Q: The target is a Cro/C1-type HTH DNA-binding domain-containing protein from Bacillales: MVIRIKLKEILSNKGISQKELKKMIDKKYYNGEDKFRTATISEIYNNQRKSINKNHLEMIYNTLELKSMDELIEVIEE
The starting binder is a nanobody: QVQLQESGGGLVQPGGSLRLSCAASGFTFSNYPMYWVRQAPEKGLEWVSTIMARSGFEYYKDSVKGRFTVSRDNAKNTLYLQMNSLKPEDAAQYYCAADRFSGATGFDYRGQGTQVTVSS

Computed backbone of the complex, before any changes:
Amino acid sequence: MVIRIKLKEILSNKGISQKELKKMIDKKYYNGEDKFRTATISEIYNNQRKSINKNHLEMIYNTLELKSMDELIEVIEE
Amino acid sequence: QVQLQESGGGLVQPGGSLRLSCAASGFTFSNYPMYWVRQAPEKGLEWVSTIMARSGFEYYKDSVKGRFTVSRDNAKNTLYLQMNSLKPEDAAQYYCAADRFSGATGFDYRGQGTQVTVSS
Repeated sequence: MVIRIKLKEILSNKGISQKELKKMIDKKYYNGEDKFRTATISEIYNNQRKSINKNHLEMIYNTLELKSMDELIEVIEE
Repeated sequence: QVQLQESGGGLVQPGGSLRLSCAASGFTFSNYPMYWVRQAPEKGLEWVSTIMARSGFEYYKDSVKGRFTVSRDNAKNTLYLQMNSLKPEDAAQYYCAADRFSGATGFDYRGQGTQVTVSS
């Protein structure tokens, strides 16, 4: 079983860049200040790490107002 | 069935204004984030603006921020885009879109679009 984050697909389908997502998160959680790390988005977007901060997933989920975690996370059975 | 219908496009001079409308039906409009996207000839789909359903936050592409204003009227199931200080690069077919379904398949519904033309 492999967990994969579908952020790349979500952003591509909406036409939203990683930079634009960062600004959306900054607006929602940091009063528009430049505080959310670009590297955090890139790492999630590319599935670069074996661990993921659940707060980061919650922030993305809530910022985009997703309807189901299935939009953001998939389980690949191997 | 889900329907989205854009209107309010037209021909304007640089610096002019237009107000786009999007009439929605066939789903619970107030529950969904709504998007404005645009497409110029031979270009891909470009995100312009989003208004969220729960938070009401408005998000804008950098090139339109300060010039465009997105709004919604949930009682009328209508999405709006006020476009001020229009530039030639804003010329495109404009669509409203809804992200109604679970999964990462993108916008399931778009209208036919409305043409915005900016000419000197």
How does it sit, numbering each chain sequentially?

A: Structures and binding outcomes here are all computed, not measured. CDR2 lies against target K27, K28, L64 and E65, while CDR1 and CDR3 meet target K14. CDR1 also reaches target K67, and framework K61 and D62 form salt bridges with target E20 and K23.

Q: Binder A53's backbone hydrogen-bonds to target E65, while F57 and Y59 cover target M24, K27 and K28. Is A53I/F57T/Y59R bad news for binding?

A: Yes, predicted binding suffers badly, and no reliable pose emerges. Losing both rings may uncover the target helix, whose lysines could also repel arginine.

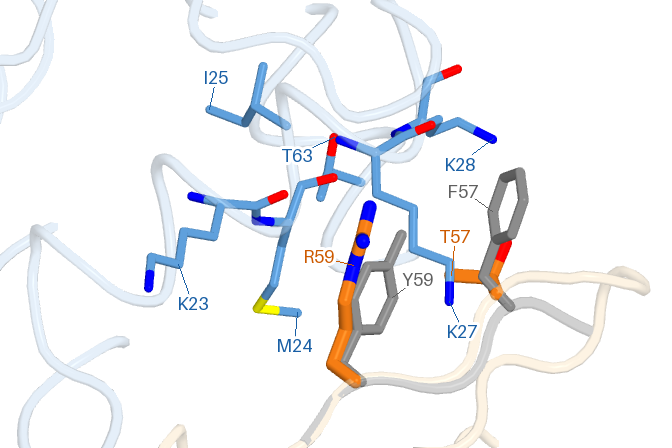
Y59R and F57T overlaid on the earlier pose near target M24, K27 and K28, with old side chains gray, new ones orange and target residues blue. The close-ups each come from a single predicted structure, whose polar contacts are dashed; the description keeps to bonds found in a majority of the models.

Q: Binder A53 bonds to target E65, G103 has no steady partner, and A104 meets target K6 and N13. Will A53R/G103L/A104Y bind worse?

A: Yes, far worse in the prediction, with no settled placement. The larger side chains may crowd the loops.

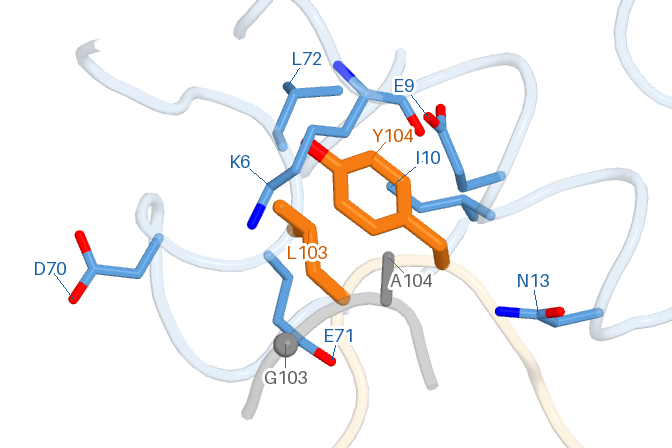
A104Y and G103L overlaid on the earlier pose near target K6, N13 and E71.

Q: Binder S55 hydrogen-bonds to target E65, D99 pairs with target K14, and F107 rests against that lysine. How would you categorise S55N/D99E/F107V?

A: As affinity-reducing in the model. The pose is uncertain, but longer polar side chains might misalign those bonds.

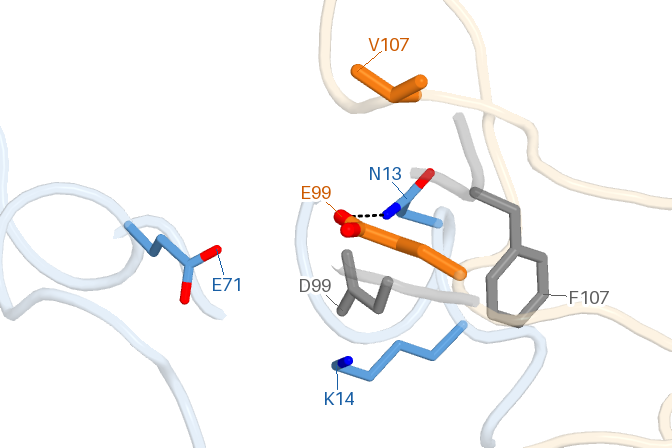
D99E and F107V beside target N13, K14 and E71.

Q: Binder P33 grazes target L64 and E65, S55 bonds to that glutamate, and R100 has no stable contact. Does P33R/S55T/R100D hurt?

A: Yes, predicted binding suffers. With no dependable pose, the cause is unclear, though replacing proline could reshape CDR1.

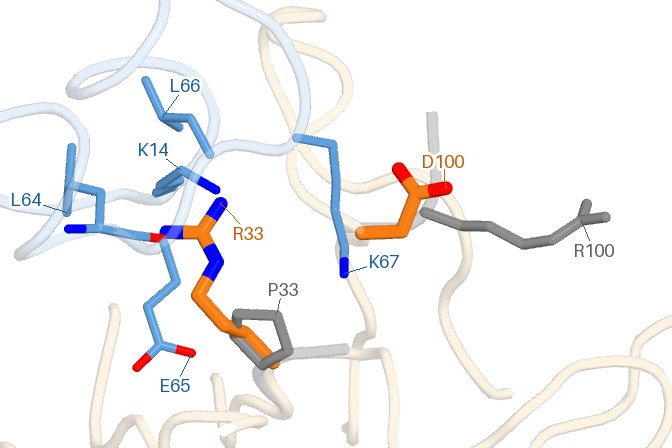
P33R and R100D overlaid on the earlier pose near target K14, L64 and E65.

Q: Binder Y35 packs against and hydrogen-bonds to target K14, E58's backbone bonds to target K27, and R100 lacks a steady partner. Will Y35M/E58D/R100N bind worse?

A: No, it is predicted to bind far better and becomes the incumbent, the design that subsequent substitutions build on. M35 still lies against target K14, and D58 adds a salt bridge to target K27. N100 hydrogen-bonds to target K14 and the backbone of target L64 and E65, and touches target L66. Binder D99 also loses its like-charge encounter with target E71. A neutral amide, both donating and accepting hydrogen bonds, plausibly suits this mixed site, but no substitution can be credited alone.

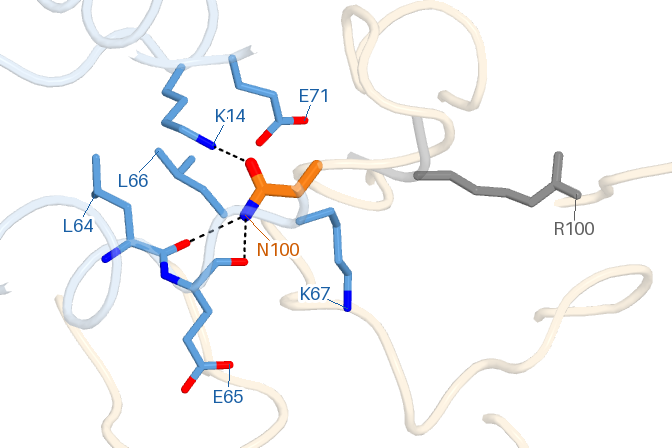
R100N near target K14, L64, E65 and L66, with the old binder overlaid on the new pose.

Q: Binder S55 bonds to target E65, Y59 covers target M24 and K27, and N100 holds that new network. Where does S55G/Y59I/N100D fall?

A: It is computed to be strongly affinity-reducing, without a trustworthy pose. Removing hydrogen-bond donors and a ring may loosen several anchors together.

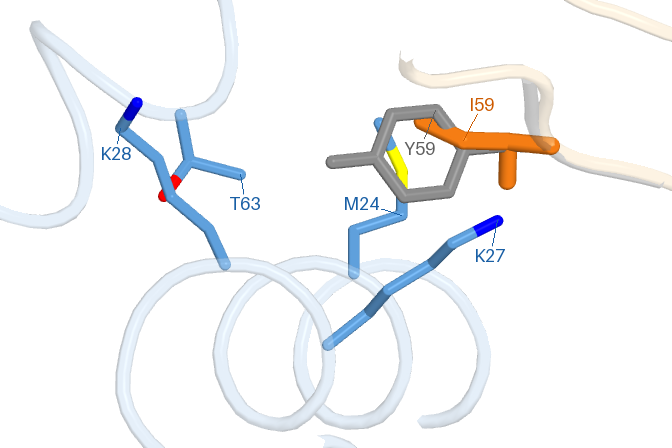
Y59I overlaid on the earlier pose near target M24 and K27.

Q: Binder M52 rests on target L64 and E65, S55 bonds to the latter, and F57 covers target K27 and K28. Is M52W/S55K/F57D bad news?

A: Yes, modelled binding drops sharply and the placement is unresolved. Tryptophan may fit less readily than flexible methionine, and aspartate offers little packing surface.

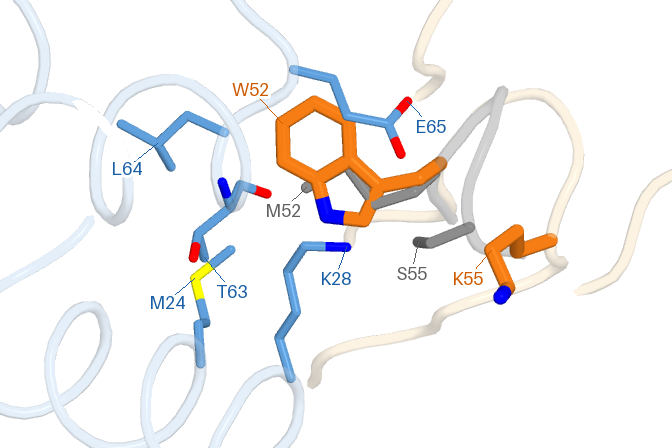
M52W and S55K overlaid on the earlier pose near target L64 and E65.

Q: Binder M52 and R54 lean on target E65, and D58 pairs with target K27. Will M52N/R54L/D58N bind worse?

A: Yes, far worse by prediction, with no clear pose. Losing methionine's nonpolar surface and aspartate's charge could both matter.

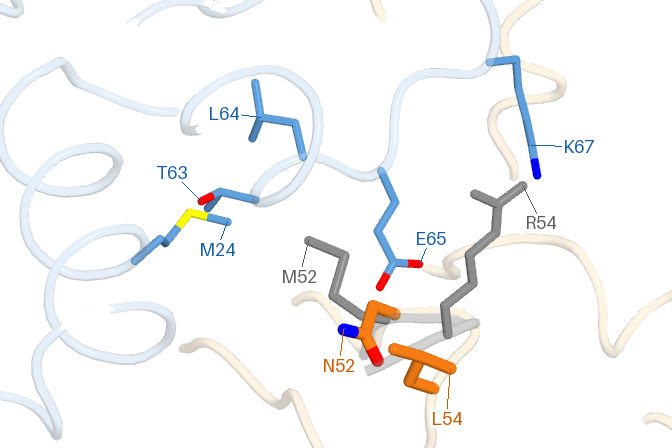
M52N and R54L overlaid on the earlier pose near target L64, E65 and K67.

Q: Binder P33 skims target L64 and E65, M35 touches target K14, and S55 bonds to target E65. What category fits P33K/M35Q/S55Y?

A: Strongly affinity-reducing, the model says. No pose is convincing, and tyrosine probably cannot put its hydroxyl where serine does.

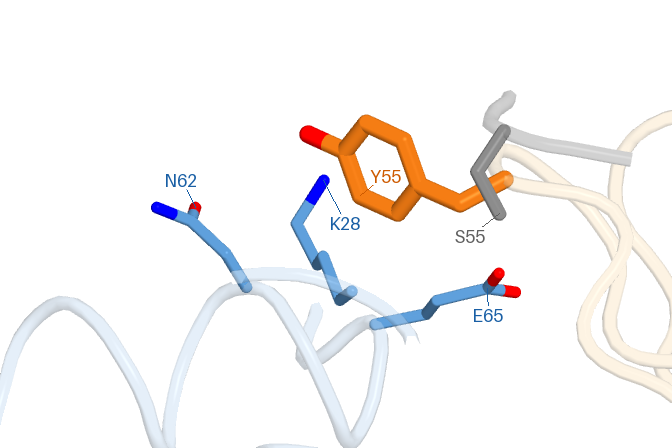
S55Y beside target K28, N62 and E65.

Q: Binder M52 and N100 both engage target L64 and E65, while G103 brushes target E71. Does M52F/N100D/G103L spell trouble?

A: Yes, predicted binding suffers greatly, leaving the pose in doubt. Aspartate cannot donate hydrogen bonds as the amide does, which may contribute.

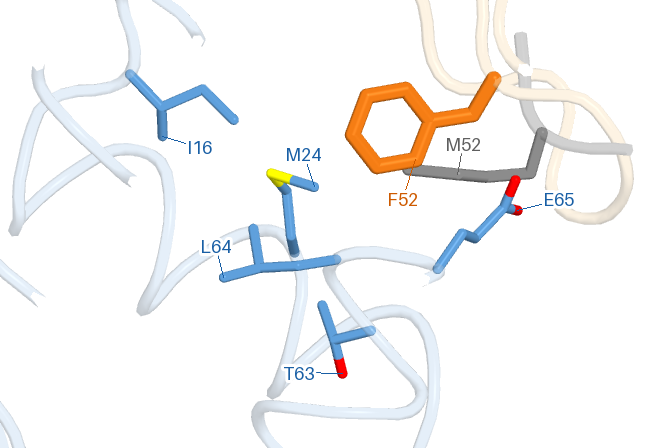
M52F beside target M24, L64 and E65.

Q: Binder A53 and S55 bond to target E65, and F107 lies on target K14. Will A53K/S55R/F107T bind worse?

A: Yes, much worse in the model, with no firm placement. Positive charge near a glutamate sounds attractive, but long side chains may disrupt the close backbone fit.

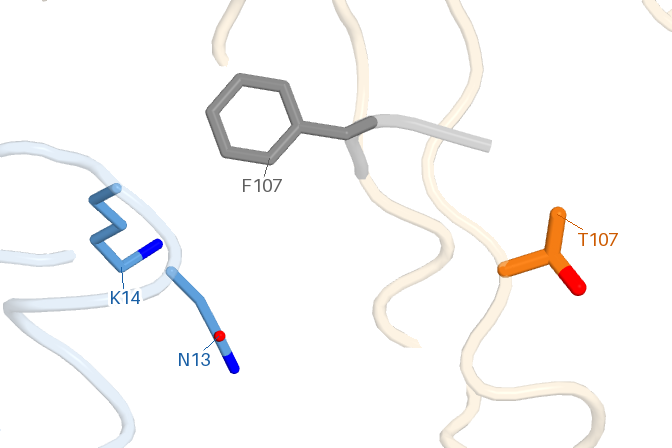
F107T overlaid on the earlier pose near target N13 and K14.

Q: Binder F57 covers target K27 and K28, while T105 and G106 make no lasting contact. How would you classify F57L/T105S/G106T?

A: As affinity-enhancing in the prediction, making it the incumbent. L57 packs against target K28 only, S105 grazes target N13, and T106 hydrogen-bonds to that residue's backbone. Binder W47 loses its packing against target G15, as does F107 against target K14. The new bond may outweigh these losses, though the substitutions' separate effects are unknown.

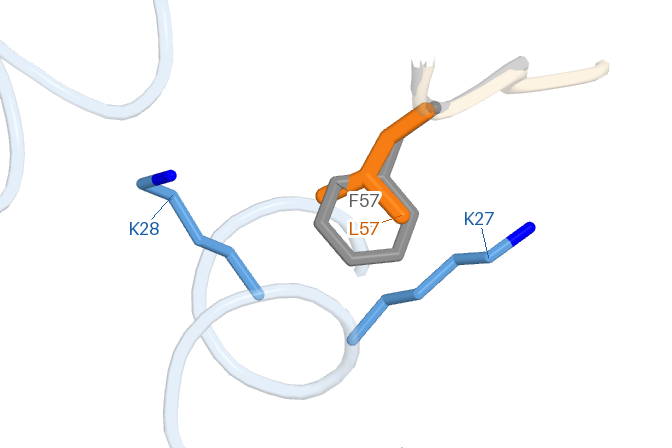
F57L beside target K27 and K28.

Q: Binder M52, A53 and N100 all contact target E65. Is M52F/A53R/N100D bad news?

A: Yes, expected binding falls steeply. No reliable pose appears, perhaps because the hold on that target loop is disturbed from both CDR2 and CDR3.

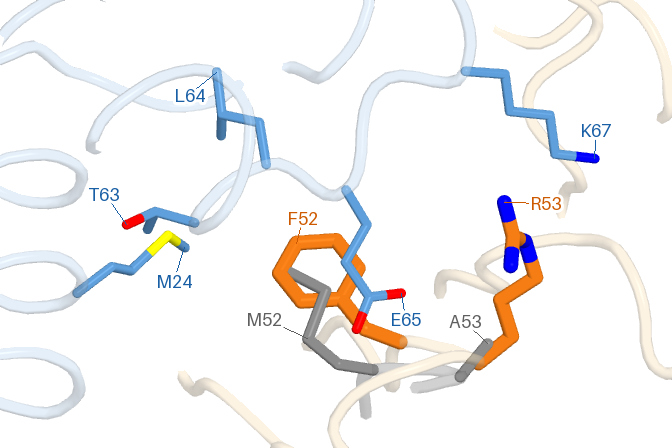
M52F and A53R beside target L64, E65 and K67.

Q: Binder A53 bonds to target E65, D58 pairs with target K27, and S105 brushes target N13. Will A53V/D58K/S105G bind worse?

A: Yes, far worse as modelled, and the placement is uncertain. Reversing the charge likely turns a salt bridge into repulsion.

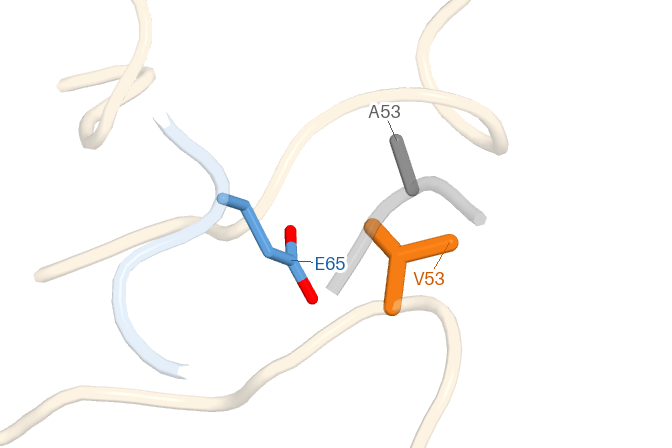
A53V beside target E65.

Q: Binder M52 and R54 sit against target E65, and D99 forms a salt bridge with target K14. Where does M52L/R54G/D99F belong?

A: Among the mutants predicted to be strongly affinity-reducing, with no settled pose. Phenylalanine cannot supply the salt bridge, and glycine may slacken CDR2.

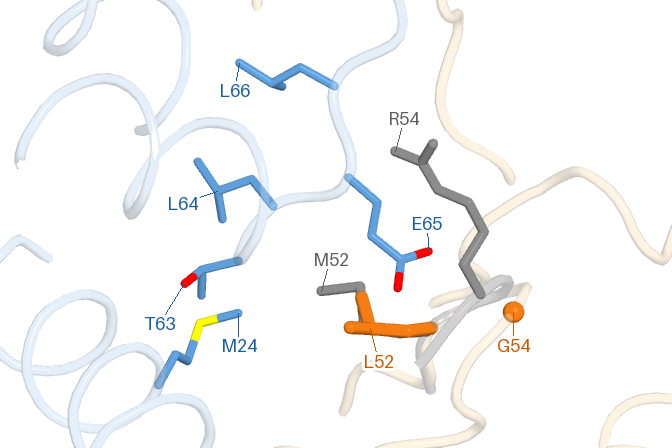
M52L and R54G overlaid on the earlier pose near target L64 and E65.

Q: Binder D58 pairs with target K27, N100 links target K14, L64 and E65, and S105 skims target N13. Does D58E/N100D/S105T hurt?

A: Yes, predicted binding suffers heavily. E58 keeps the backbone bond but loses the salt bridge, and T105 still skims target N13. D100 trades the amide's network for a bond to the backbone of target K67 and sits near the negative target E71. Side-chain length and charge both seem to matter, even in modest substitutions.

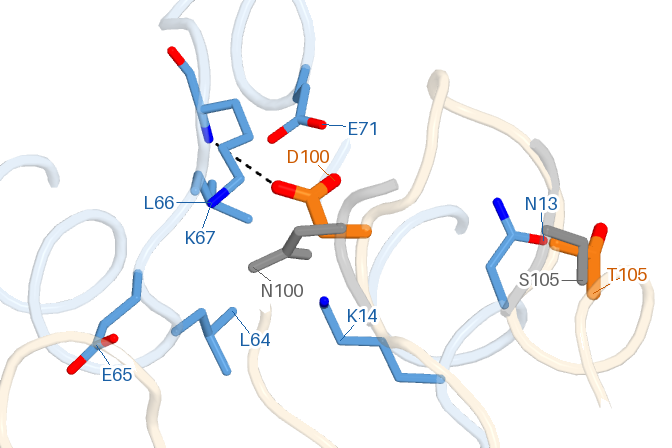
N100D and S105T beside target N13, K14, K67 and E71.

Q: Binder Y32 rests on target K67, L57 touches target K28, and D58 pairs with target K27. Will Y32L/L57F/D58L bind worse?

A: Yes, far worse by prediction, with no dependable pose. F57 is tolerated in earlier incumbents, so the lost charge or tyrosine ring seems the likelier main cause.

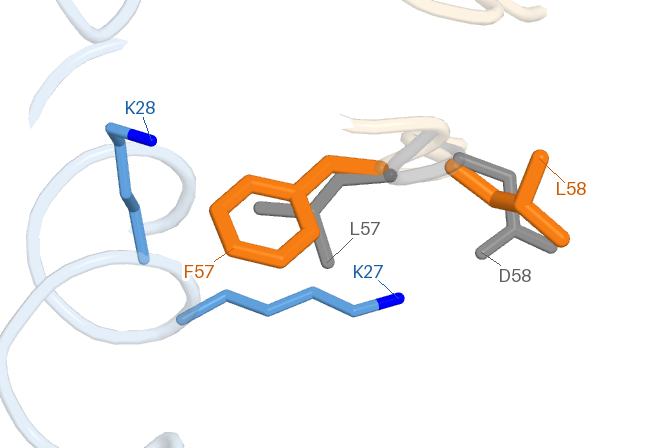
L57F and D58L overlaid on the earlier pose near target K27 and K28.

Q: Binder N31's backbone bonds to target K67, Y59 covers target M24 and K27, and T106 bonds to target N13. How would you categorise N31Y/Y59L/T106D?

A: As strongly affinity-reducing in the model. The pose is unresolved, but losing Y59's ring and T106's hydroxyl could weaken separate patches.

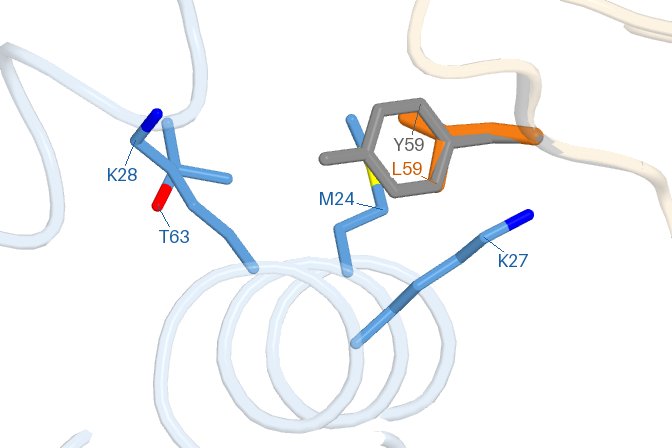
Y59L overlaid on the earlier pose near target M24 and K27.

Q: Binder A53 and R54 bond through their backbones to target E65, and S105 grazes target N13. Is A53R/R54N/S105G bad news?

A: Yes, computed binding suffers badly. Both backbone bonds persist, R53 adds contacts with target E65 and K67, and G105 bonds to target N13 and K14. However, the pose shifts: binder N31 and Y32 lose target K67, and M35 loses target K14. The local gains apparently cost more elsewhere.

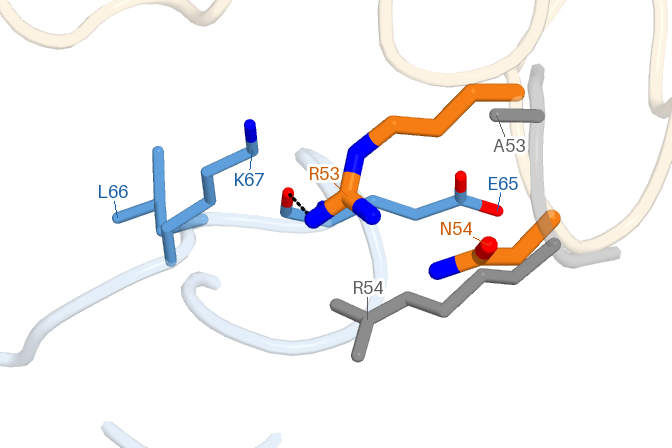
A53R and R54N beside target E65, L66 and K67.

Q: Which design comes out best?

A: The one carrying Y35M/E58D/R100N and F57L/T105S/G106T, with a confidently modelled interface and far better predicted binding than the start: QVQLQESGGGLVQPGGSLRLSCAASGFTFSNYPMMWVRQAPEKGLEWVSTIMARSGLDYYKDSVKGRFTVSRDNAKNTLYLQMNSLKPEDAAQYYCAADNFSGASTFDYRGQGTQVTVSS

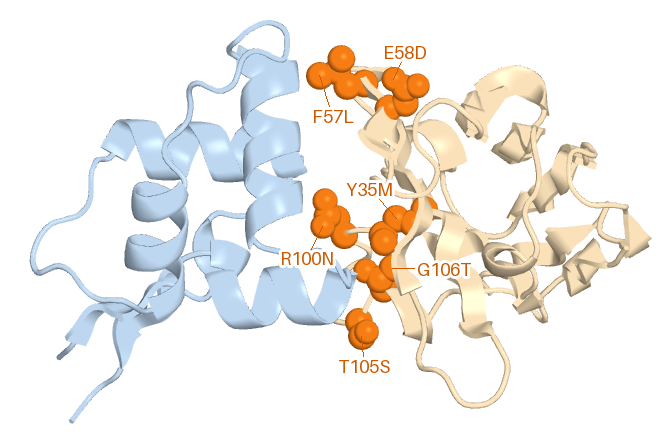
The final complex, with the target pale blue, the binder pale orange and side chains that differ from the start as orange spheres.

Q: What does this target want from a binder?

A: The predictions favor a close fit around target L64 and E65, using the binder's flexible M52, small A53 and S55, and neutral, hydrogen-bonding N100. They favor short acids, D58 and D99, opposite target K27 and K14, and a hydroxyl at binder 106 near target N13. Aromatic Y32 and Y59 and nonpolar M35 and L57 cover the target's lysines, while the framework keeps its salt bridges.

Because substitutions come in groups, single-position rules remain inferences. Still, the predictions argue against bulk at binder 53 or 55, replacing M52 or Y59, removing the charge at 58, putting an acid at 100, and gaining local contacts at the expense of CDR1's hold.